Client: The target is a DUF4351 domain-containing protein from Clostridium: MKQKVRKETEKETRKQERENIRLKDIERVKNLLTKKFGVLNNGYNKKIEGLDSDTLNLIIDDILDVENIKDLEKYFL

The starting antibody Fv is: VH: EVQLVESGGGLVQPGGSLRLSCAASGFTISSYSMHWVRKAPGKGLEWVARIRPGGSTTRYADSVKGRFTISADTSKNTAYLQMNSLRAEDTAVYYCSRDDGSYSHPLPYWGQGTLVTVSS VL: DIQMTQSPSSLSASVGDRVTITCRASQDIKIQLAWYQEKPGKAPKLLIYSASTLQSGVPSRFSGSRSGTDFTLTISSLQPEDFATYYCQQTLSSSWTFGQGTKVEIK

Computed backbone of the complex, before any changes:
Amino acid sequence: MKQKVRKETEKETRKQERENIRLKDIERVKNLLTKKFGVLNNGYNKKIEGLDSDTLNLIIDDILDVENIKDLEKYFL
Amino acid sequence: EVQLVESGGGLVQPGGSLRLSCAASGFTISSYSMHWVRKAPGKGLEWVARIRPGGSTTRYADSVKGRFTISADTSKNTAYLQMNSLRAEDTAVYYCSRDDGSYSHPLPYWGQGTLVTVSS
Amino acid sequence: DIQMTQSPSSLSASVGDRVTITCRASQDIKIQLAWYQEKPGKAPKLLIYSASTLQSGVPSRFSGSRSGTDFTLTISSLQPEDFATYYCQQTLSSSWTFGQGTKVEIK
């Protein structure tokens, strides 16, 4: 009983930690893109907020290749 | 009609250098990303390098970083791959390629390739 | 680092056969996948982009599909000119990784 509850609590904690990392990655991407292009429109902000961490990290790694805001389109489709 | 013609391949010793050229016609190379892709004997395709329109950024595969340099000369409508510190594993047919200026069409245009052989 | 795993490495088929080649991405690449055909002594030829969109001038017997990170190239009725090596390529990351290739040989 206690062992099963502890495993479920640890699973929920790990899930929250992954979400916190993702939220931090969203802010990093928004900050980099805002420095490069200025204020992003609401459509791009919403699409960025929907990305998983792997995709967000690809954008960070590829930021020099994002020379036009529409270069982001490949990450959403 | 878009055409890409590679040249400059040949036989070179390990540690040597070669410069490959990709002469473009039917478009202005400064308007598109230009790429080099290679195929080693008995192996598959490997992307090597890219230069963004106007030469603004370059990217390299980890296997060639620090040894290869992609560049472009708009006045000659030609892209280049400078290959230094060549190794046996760099032996391949090297293709020049162009994307379509879109993020949805990866590589619709290719040259016929030029062979680089790195051998003692 | 996105790895692309093709299967099979090779296959033997006859004219008229339906041929299926698969490619699996190591992570979600959205629809950012292309298929190429390569013949000996010739440059690669783009067949499919954006996972399922046929490149202009490519015969309609070629098709592409996606299920999650699994991508499929299908040739509905193999023709003599289709004996070649086929490659997938991810186009999401700037490193543009190819699969290992699948050789389609005459039976």

Consultant: All structures and outcomes here are computed predictions, with no measured affinities behind them.

Client: Numbering sequentially along the antibody's heavy (HC) and light (LC) chains, the first round changes LC Gln27 to Glu and LC Ser93 to Val. What happens?

Consultant: The original residues rest against target Asp54 and Leu58, respectively. The variant ranks far lower, with no reliable binding pose. Glutamate may be repelled by Asp54, though valine could also contribute. The starting Fv remains the working design.

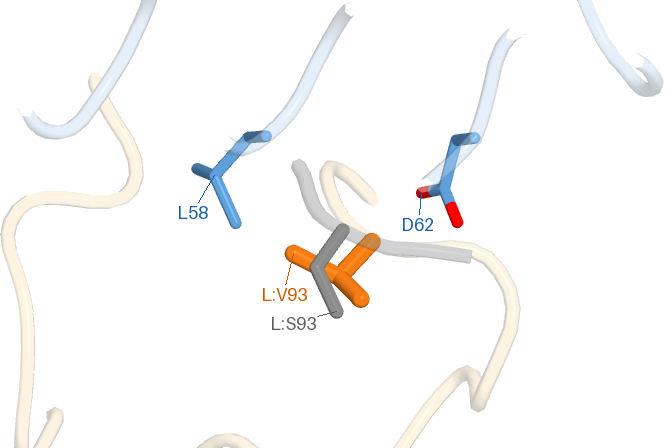
LC Ser93 to Val beside target Leu58 and Asp62, with the old side chain gray, the new one orange and target residues blue. Dashes in these pictures mark polar contacts in a single prediction; the text follows the consensus of the predictions, so the two can differ.

Client: What about HC Tyr103 to Glu with LC Lys30 to Val?

Consultant: The tyrosine lies against target Glu73 and Lys74, the lysine against target Tyr75 and Leu77. The pair is predicted to impair binding severely, and the pose becomes uncertain. Both replacements are shorter and probably cover less surface.

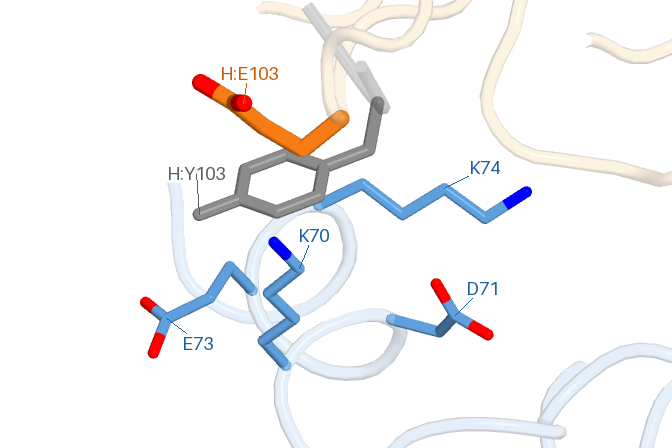
HC Tyr103 to Glu, overlaid on the earlier pose near target Glu73 and Lys74.

Client: And HC Arg50 to Lys, LC Ser93 to Asn and LC Ser94 to Asn?

Consultant: Arg50 forms a salt bridge with target Asp65, Ser93 touches target Leu58, and Ser94 hydrogen-bonds to target Asp62 and Asp65. This is a poorer predicted binder. Most contacts survive, but Asn94 bonds to Asp62 only through its backbone, suggesting that serine's small hydroxyl fits better.

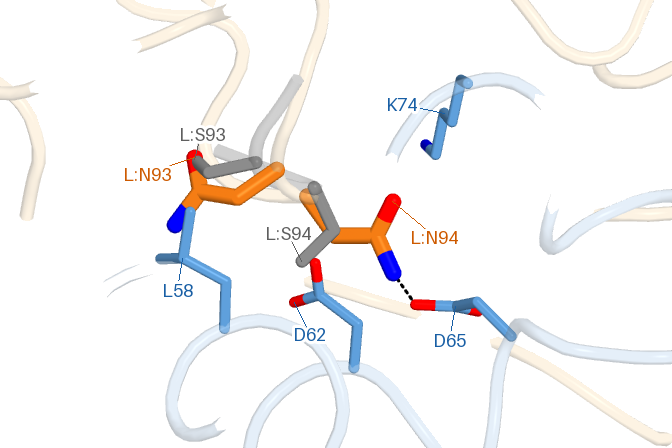
LC Ser93 to Asn and Ser94 to Asn, with target Leu58, Asp62 and Asp65.

Client: This round has LC Lys30 to Arg, LC Gln32 to Met and LC Leu92 to Phe. The result?

Consultant: Lys30 meets target Tyr75 and Leu77, and Gln32 meets target Lys74. Leu92 nestles among target Leu58, Lys74 and Tyr75, its backbone bonding to Lys74. The modelled interaction gets much weaker, without a dependable pose. Extra bulk may crowd this patch.

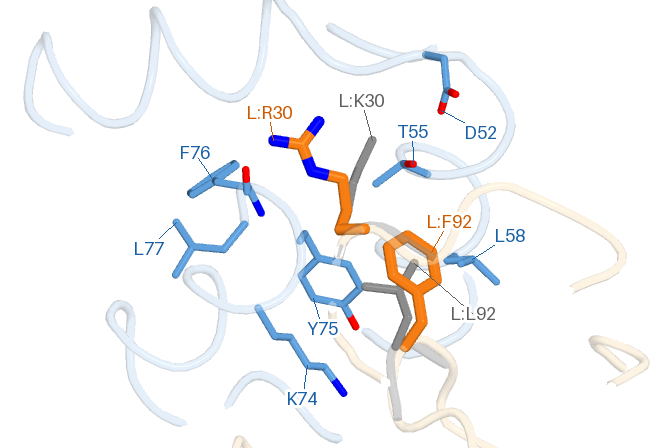
LC Leu92 to Phe and Lys30 to Arg, overlaid near target Leu58, Tyr75 and Leu77.

Client: How do HC Thr57 to Asn, LC Ile31 to Phe and LC Ser94 to Glu fare?

Consultant: Thr57 touches target Leu64 and bonds to target Glu67. Ile31 holds target Leu77 through packing and a backbone hydrogen bond, while Ser94 bonds to target Asp62 and Asp65. The mutations are expected to reduce affinity sharply. No clear pose emerges, but glutamate beside those aspartates plausibly causes repulsion.

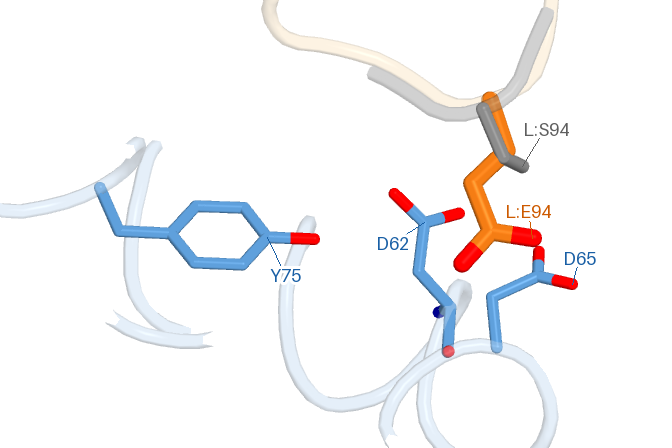
LC Ser94 to Glu, overlaid near target Asp62 and Asp65.

Client: Suppose HC Thr57 to Asn and LC Ile31 to Phe come with LC Lys30 to Phe instead?

Consultant: Thr57 contacts target Leu64 and Glu67; both LC residues touch target Leu77, and Lys30 also reaches target Tyr75. This ranks far lower and cannot be placed reliably. Adjacent aromatic rings may be too bulky here.

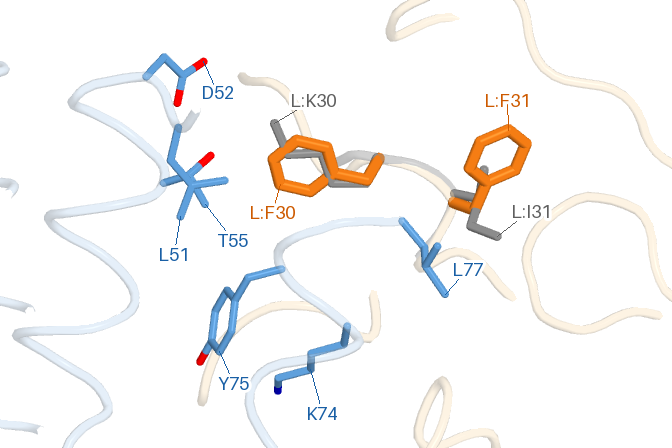
LC Lys30 to Phe and Ile31 to Phe, overlaid near target Tyr75 and Leu77.

Client: And LC Lys30 to Phe with LC Thr91 to Arg?

Consultant: Lys30 lies along target Tyr75 and Leu77, while Thr91 only grazes target Lys74. The result is a much poorer predicted binder with uncertain contacts. Arginine might repel Lys74, and a rigid ring may not replace a flexible lysine.

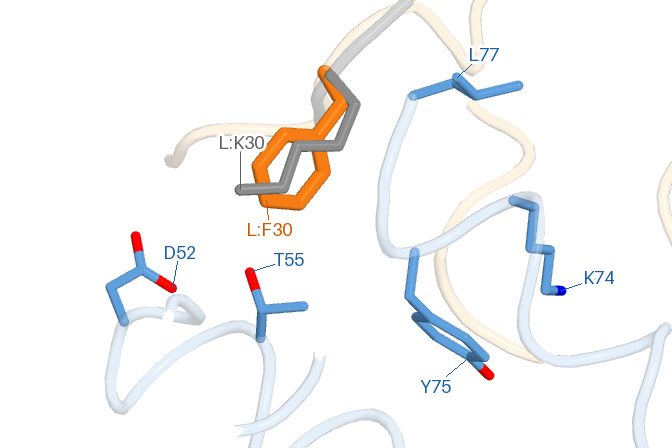
LC Lys30 to Phe, overlaid near target Thr55, Tyr75 and Leu77.

Client: What follows from HC Arg50 to Asn, HC Ser56 to Gly and LC Gln32 to Asp?

Consultant: Arg50 pairs with target Asp65, Ser56 bonds to target Glu67, and Gln32 leans on target Lys74. The modelled interaction gets far weaker, leaving no trustworthy pose. Removing a positive charge and a hydroxyl while adding an acid probably suits this acidic surface badly.

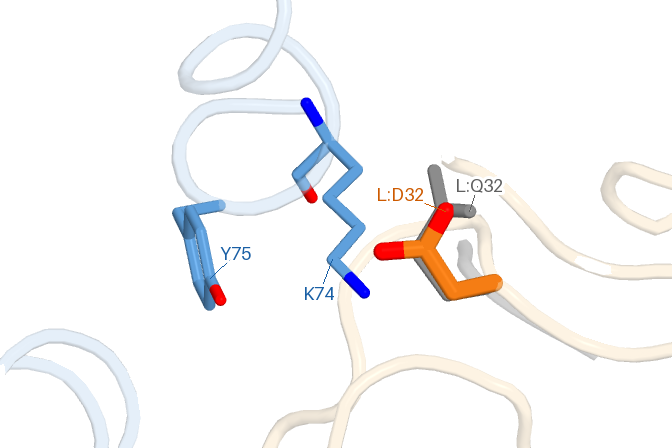
LC Gln32 to Asp beside target Lys74 and Tyr75.

Client: How about LC Thr91 to Arg with LC Leu92 to Ser?

Consultant: Thr91 brushes target Lys74, and Leu92 sits among target Leu58, Lys74 and Tyr75. These mutations are predicted to impair binding greatly. The pose is unresolved, but serine would offer much less hydrophobic surface, and arginine may add to the cost.

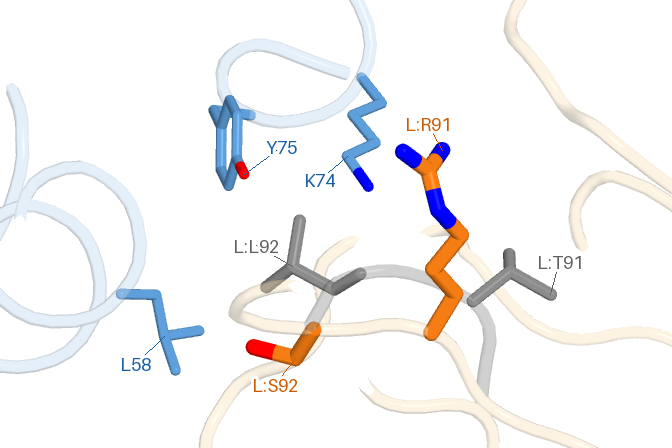
LC Leu92 to Ser and Thr91 to Arg, overlaid near target Leu58, Lys74 and Tyr75.

Client: What does the round with HC Arg52 to Thr, HC Thr57 to Asn and LC Trp96 to Phe give?

Consultant: Arg52 forms salt bridges with target Glu67 and Asp71 and bonds to the backbone of target Asp65. Thr57 contacts target Leu64 and Glu67; Trp96 has no consistent partner. This is a better predicted binder and becomes the working design. Thr52 hydrogen-bonds to Glu67, while Asn57 keeps Leu64 and bonds to Asp65, which loses its bond from LC Ser94. Short polar groups may fit well together here, although no single mutation can take the credit.

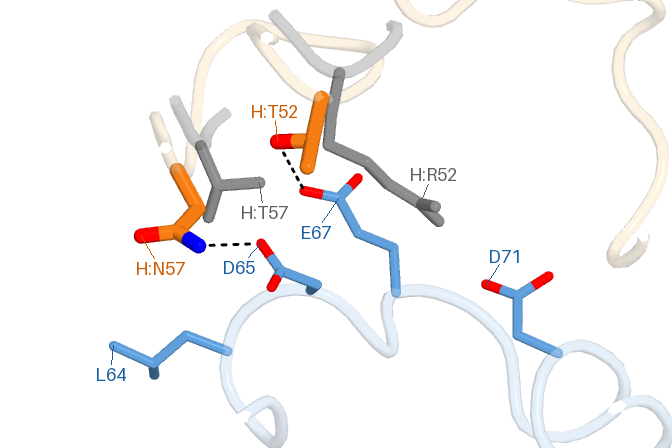
HC Arg52 to Thr and Thr57 to Asn, with target Leu64, Asp65, Glu67 and Asp71.

Client: From there, what about HC Asn57 to Thr and LC Leu92 to Asp?

Consultant: Asn57 contacts target Leu64 and Asp65; Leu92 touches target Leu58, Lys74 and Tyr75. The variant ranks far lower, with no settled pose. Putting a charge into that largely hydrophobic patch is a likely cause, though the reversion may matter.

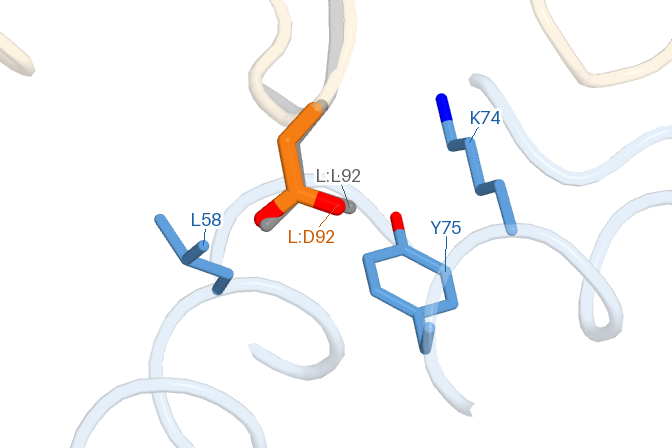
LC Leu92 to Asp, overlaid near target Leu58, Lys74 and Tyr75.

Client: And HC Thr52 to Arg, LC Lys30 to Gln and LC Ser94 to Asn?

Consultant: The current residues hydrogen-bond to target Glu67, Thr55 and Asp62, respectively, with Lys30 also against target Tyr75 and Leu77. The combination is expected to reduce affinity substantially. Without a reliable pose, the contacts cannot tell us why.

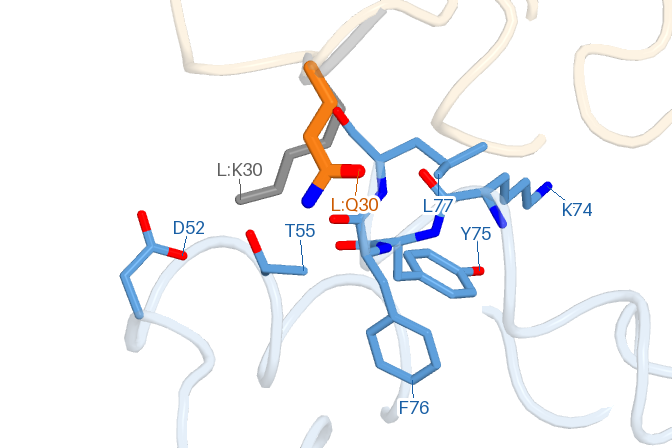
LC Lys30 to Gln, overlaid near target Thr55, Tyr75 and Leu77.

Client: What of HC His105 to Asp, LC Thr91 to Asp and LC Ser93 to Val?

Consultant: His105 bonds to target Lys74, which Thr91 skims, and Ser93 lightly touches target Leu58 and Asp62. The modelled interaction gets much weaker and its geometry unclear. Aspartates could attract Lys74, but neighbouring target acids may repel them more.

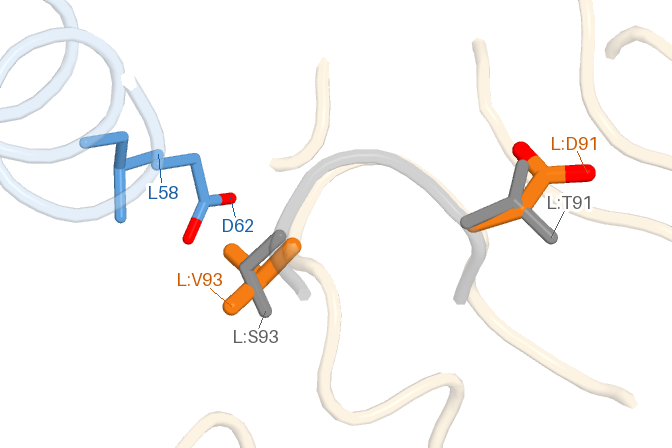
LC Ser93 to Val and Thr91 to Asp, with target Leu58 and Asp62.

Client: How does a round of HC Pro53 to Ala and LC Asp28 to Gly turn out?

Consultant: Pro53 grazes target Glu67, and Asp28 sits near the like charge of target Asp52. The pair is predicted to improve binding, and both join the working design. Ala53 still only grazes Glu67, Gly28 makes no lasting contact, and LC Ser94 regains its bond to target Asp65. Relief of repulsion is plausible, though replacing proline may also help.

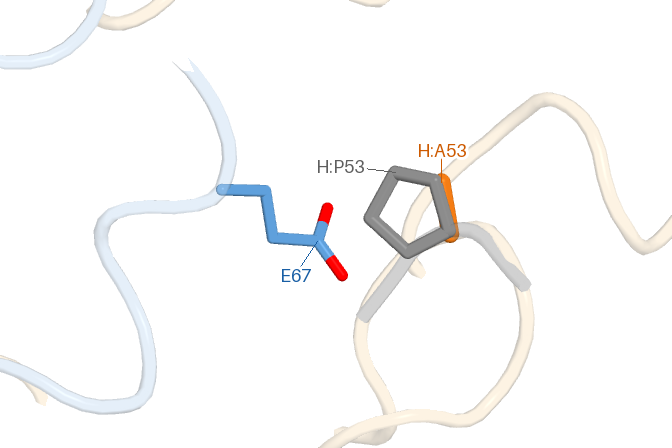
HC Pro53 to Ala beside target Glu67.

Client: And HC Thr52 to Arg, HC Asn57 to Ser and HC Tyr103 to Glu?

Consultant: Thr52 bonds to target Glu67, Asn57 contacts target Leu64 and Asp65, and Tyr103 covers target Asp71, Glu73 and Lys74. This ranks lower. Arg52 recovers its salt bridges and Ser57 keeps the Asp65 bond, but Ser57 loses Leu64 and Glu103 loses Asp71. Reduced packing and an acid among acids may outweigh the bridges.

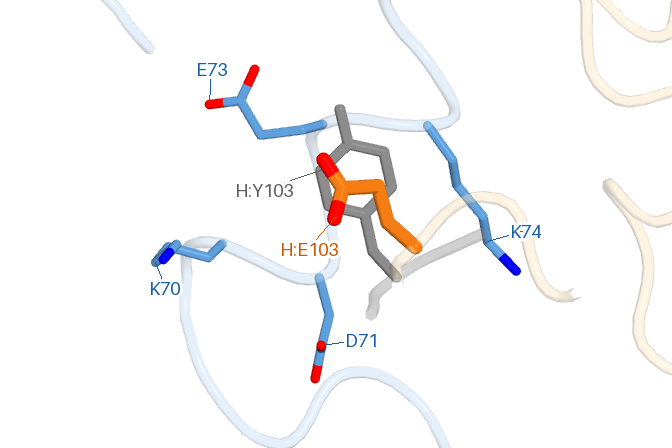
HC Tyr103 to Glu beside target Lys70, Asp71, Glu73 and Lys74.

Client: What happens with HC Ser56 to Asn and LC Ser93 to Trp?

Consultant: Ser56 bonds to target Glu67, and Ser93 touches target Leu58. The variant is a far poorer predicted binder. Asn56 hardly reaches Glu67, while Trp93 still meets Leu58. LC Lys30 gains a bond to target Thr55, but HC Arg59, LC Gln32 and LC Ser94 lose interactions with target Asp65, Lys74 and Asp62, respectively. The larger side chains may shift the interface.

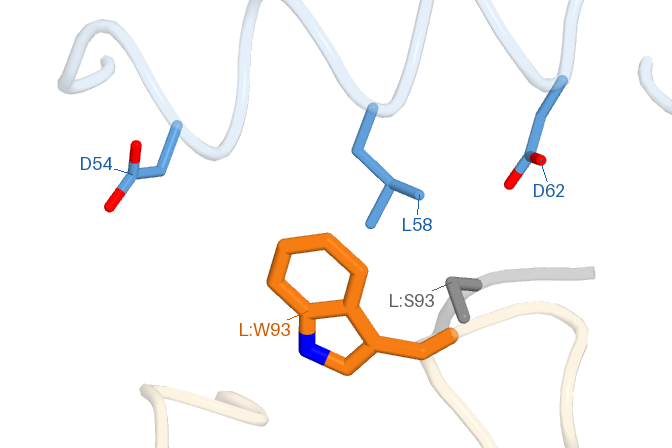
LC Ser93 to Trp beside target Asp54, Leu58 and Asp62.

Client: What about HC Thr52 to Arg, LC Ser52 to Asn and LC Leu92 to Phe?

Consultant: HC Thr52 bonds to target Glu67, LC Ser52 has no regular partner, and Leu92 meets target Leu58, Lys74 and Tyr75. The set is expected to reduce affinity greatly. Phe92 adds contact with target Thr55, and Arg52 bridges to target Asp71. HC Asn57 gains hydrogen bonds but stops packing against target Leu64, HC Arg59 loses its bond to target Asp61, and HC Tyr103 leaves Asp71. The added bulk may displace useful contacts.

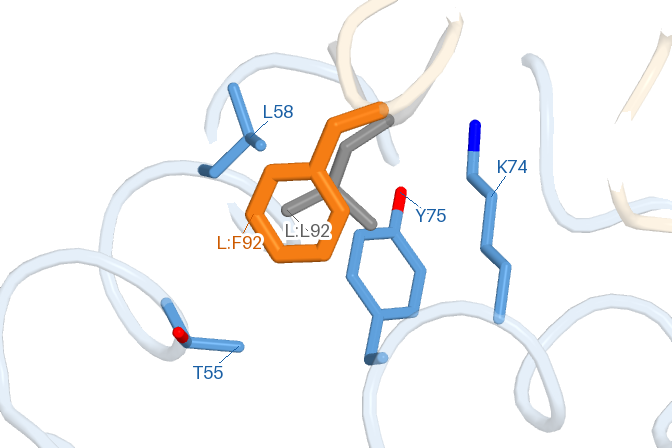
LC Leu92 to Phe beside target Thr55, Leu58, Lys74 and Tyr75.

Client: And HC Tyr103 to Phe, LC Thr91 to His and LC Leu92 to Tyr?

Consultant: Tyr103 covers target Asp71, Glu73 and Lys74, Thr91 brushes that lysine, and Leu92 meets it along with target Leu58 and Tyr75. This round ranks far lower, with no convincing pose. A ring at LC 92 may again fit poorly, but its effect is not isolated.

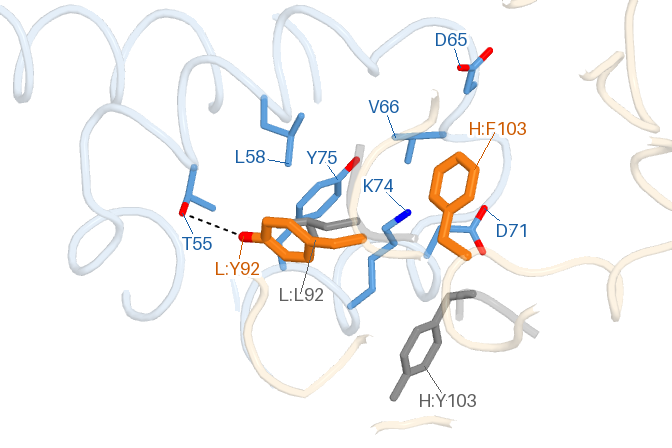
HC Tyr103 to Phe and LC Leu92 to Tyr, with target Leu58, Asp71, Lys74 and Tyr75.

Client: Which design is best overall?

Consultant: The working design carrying HC Arg52 to Thr, Pro53 to Ala and Thr57 to Asn, plus LC Asp28 to Gly and Trp96 to Phe. It ranks far higher than the start, with moderate confidence in its predicted interface.

Its sequence is: VH: EVQLVESGGGLVQPGGSLRLSCAASGFTISSYSMHWVRKAPGKGLEWVARITAGGSNTRYADSVKGRFTISADTSKNTAYLQMNSLRAEDTAVYYCSRDDGSYSHPLPYWGQGTLVTVSS VL: DIQMTQSPSSLSASVGDRVTITCRASQGIKIQLAWYQEKPGKAPKLLIYSASTLQSGVPSRFSGSRSGTDFTLTISSLQPEDFATYYCQQTLSSSFTFGQGTKVEIK

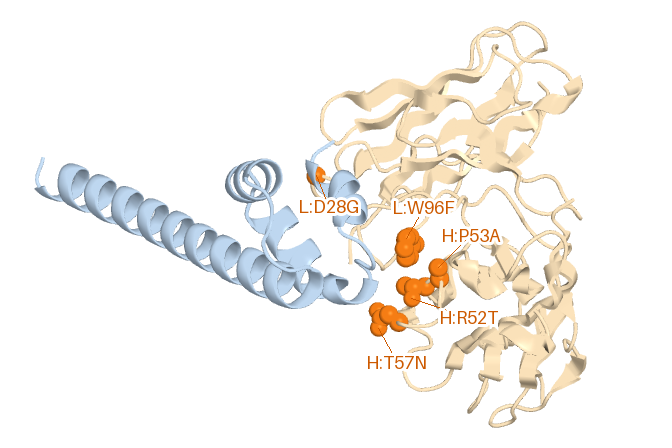
The whole final complex, with the target pale blue, the binder pale orange and side chains that differ from the start as orange spheres.

Client: What does this target want from a binder?

Consultant: The predictions favor hydrogen-bond donors and selected positive charges facing its acids: HC Arg50, Asn57 and Arg59 at target Asp65, HC Thr52 and Ser56 at target Glu67, and LC Ser94 at target Asp62 and Asp65. For packing, they favor a medium-sized hydrophobic side chain, LC Leu92, among target Leu58, Lys74 and Tyr75, with a small Ser93 next to it. LC Lys30 and Ile31 cover target Leu77, while LC Gln32 and the ring of HC Tyr103 meet target Lys74.

Because the mutations come in groups, each preference is an inference. Still, the predictions argue against acids at LC 28, LC 94 or HC 103, against polar or aromatic replacements for LC Leu92, and against added bulk at LC 30, 31, 91 and 93.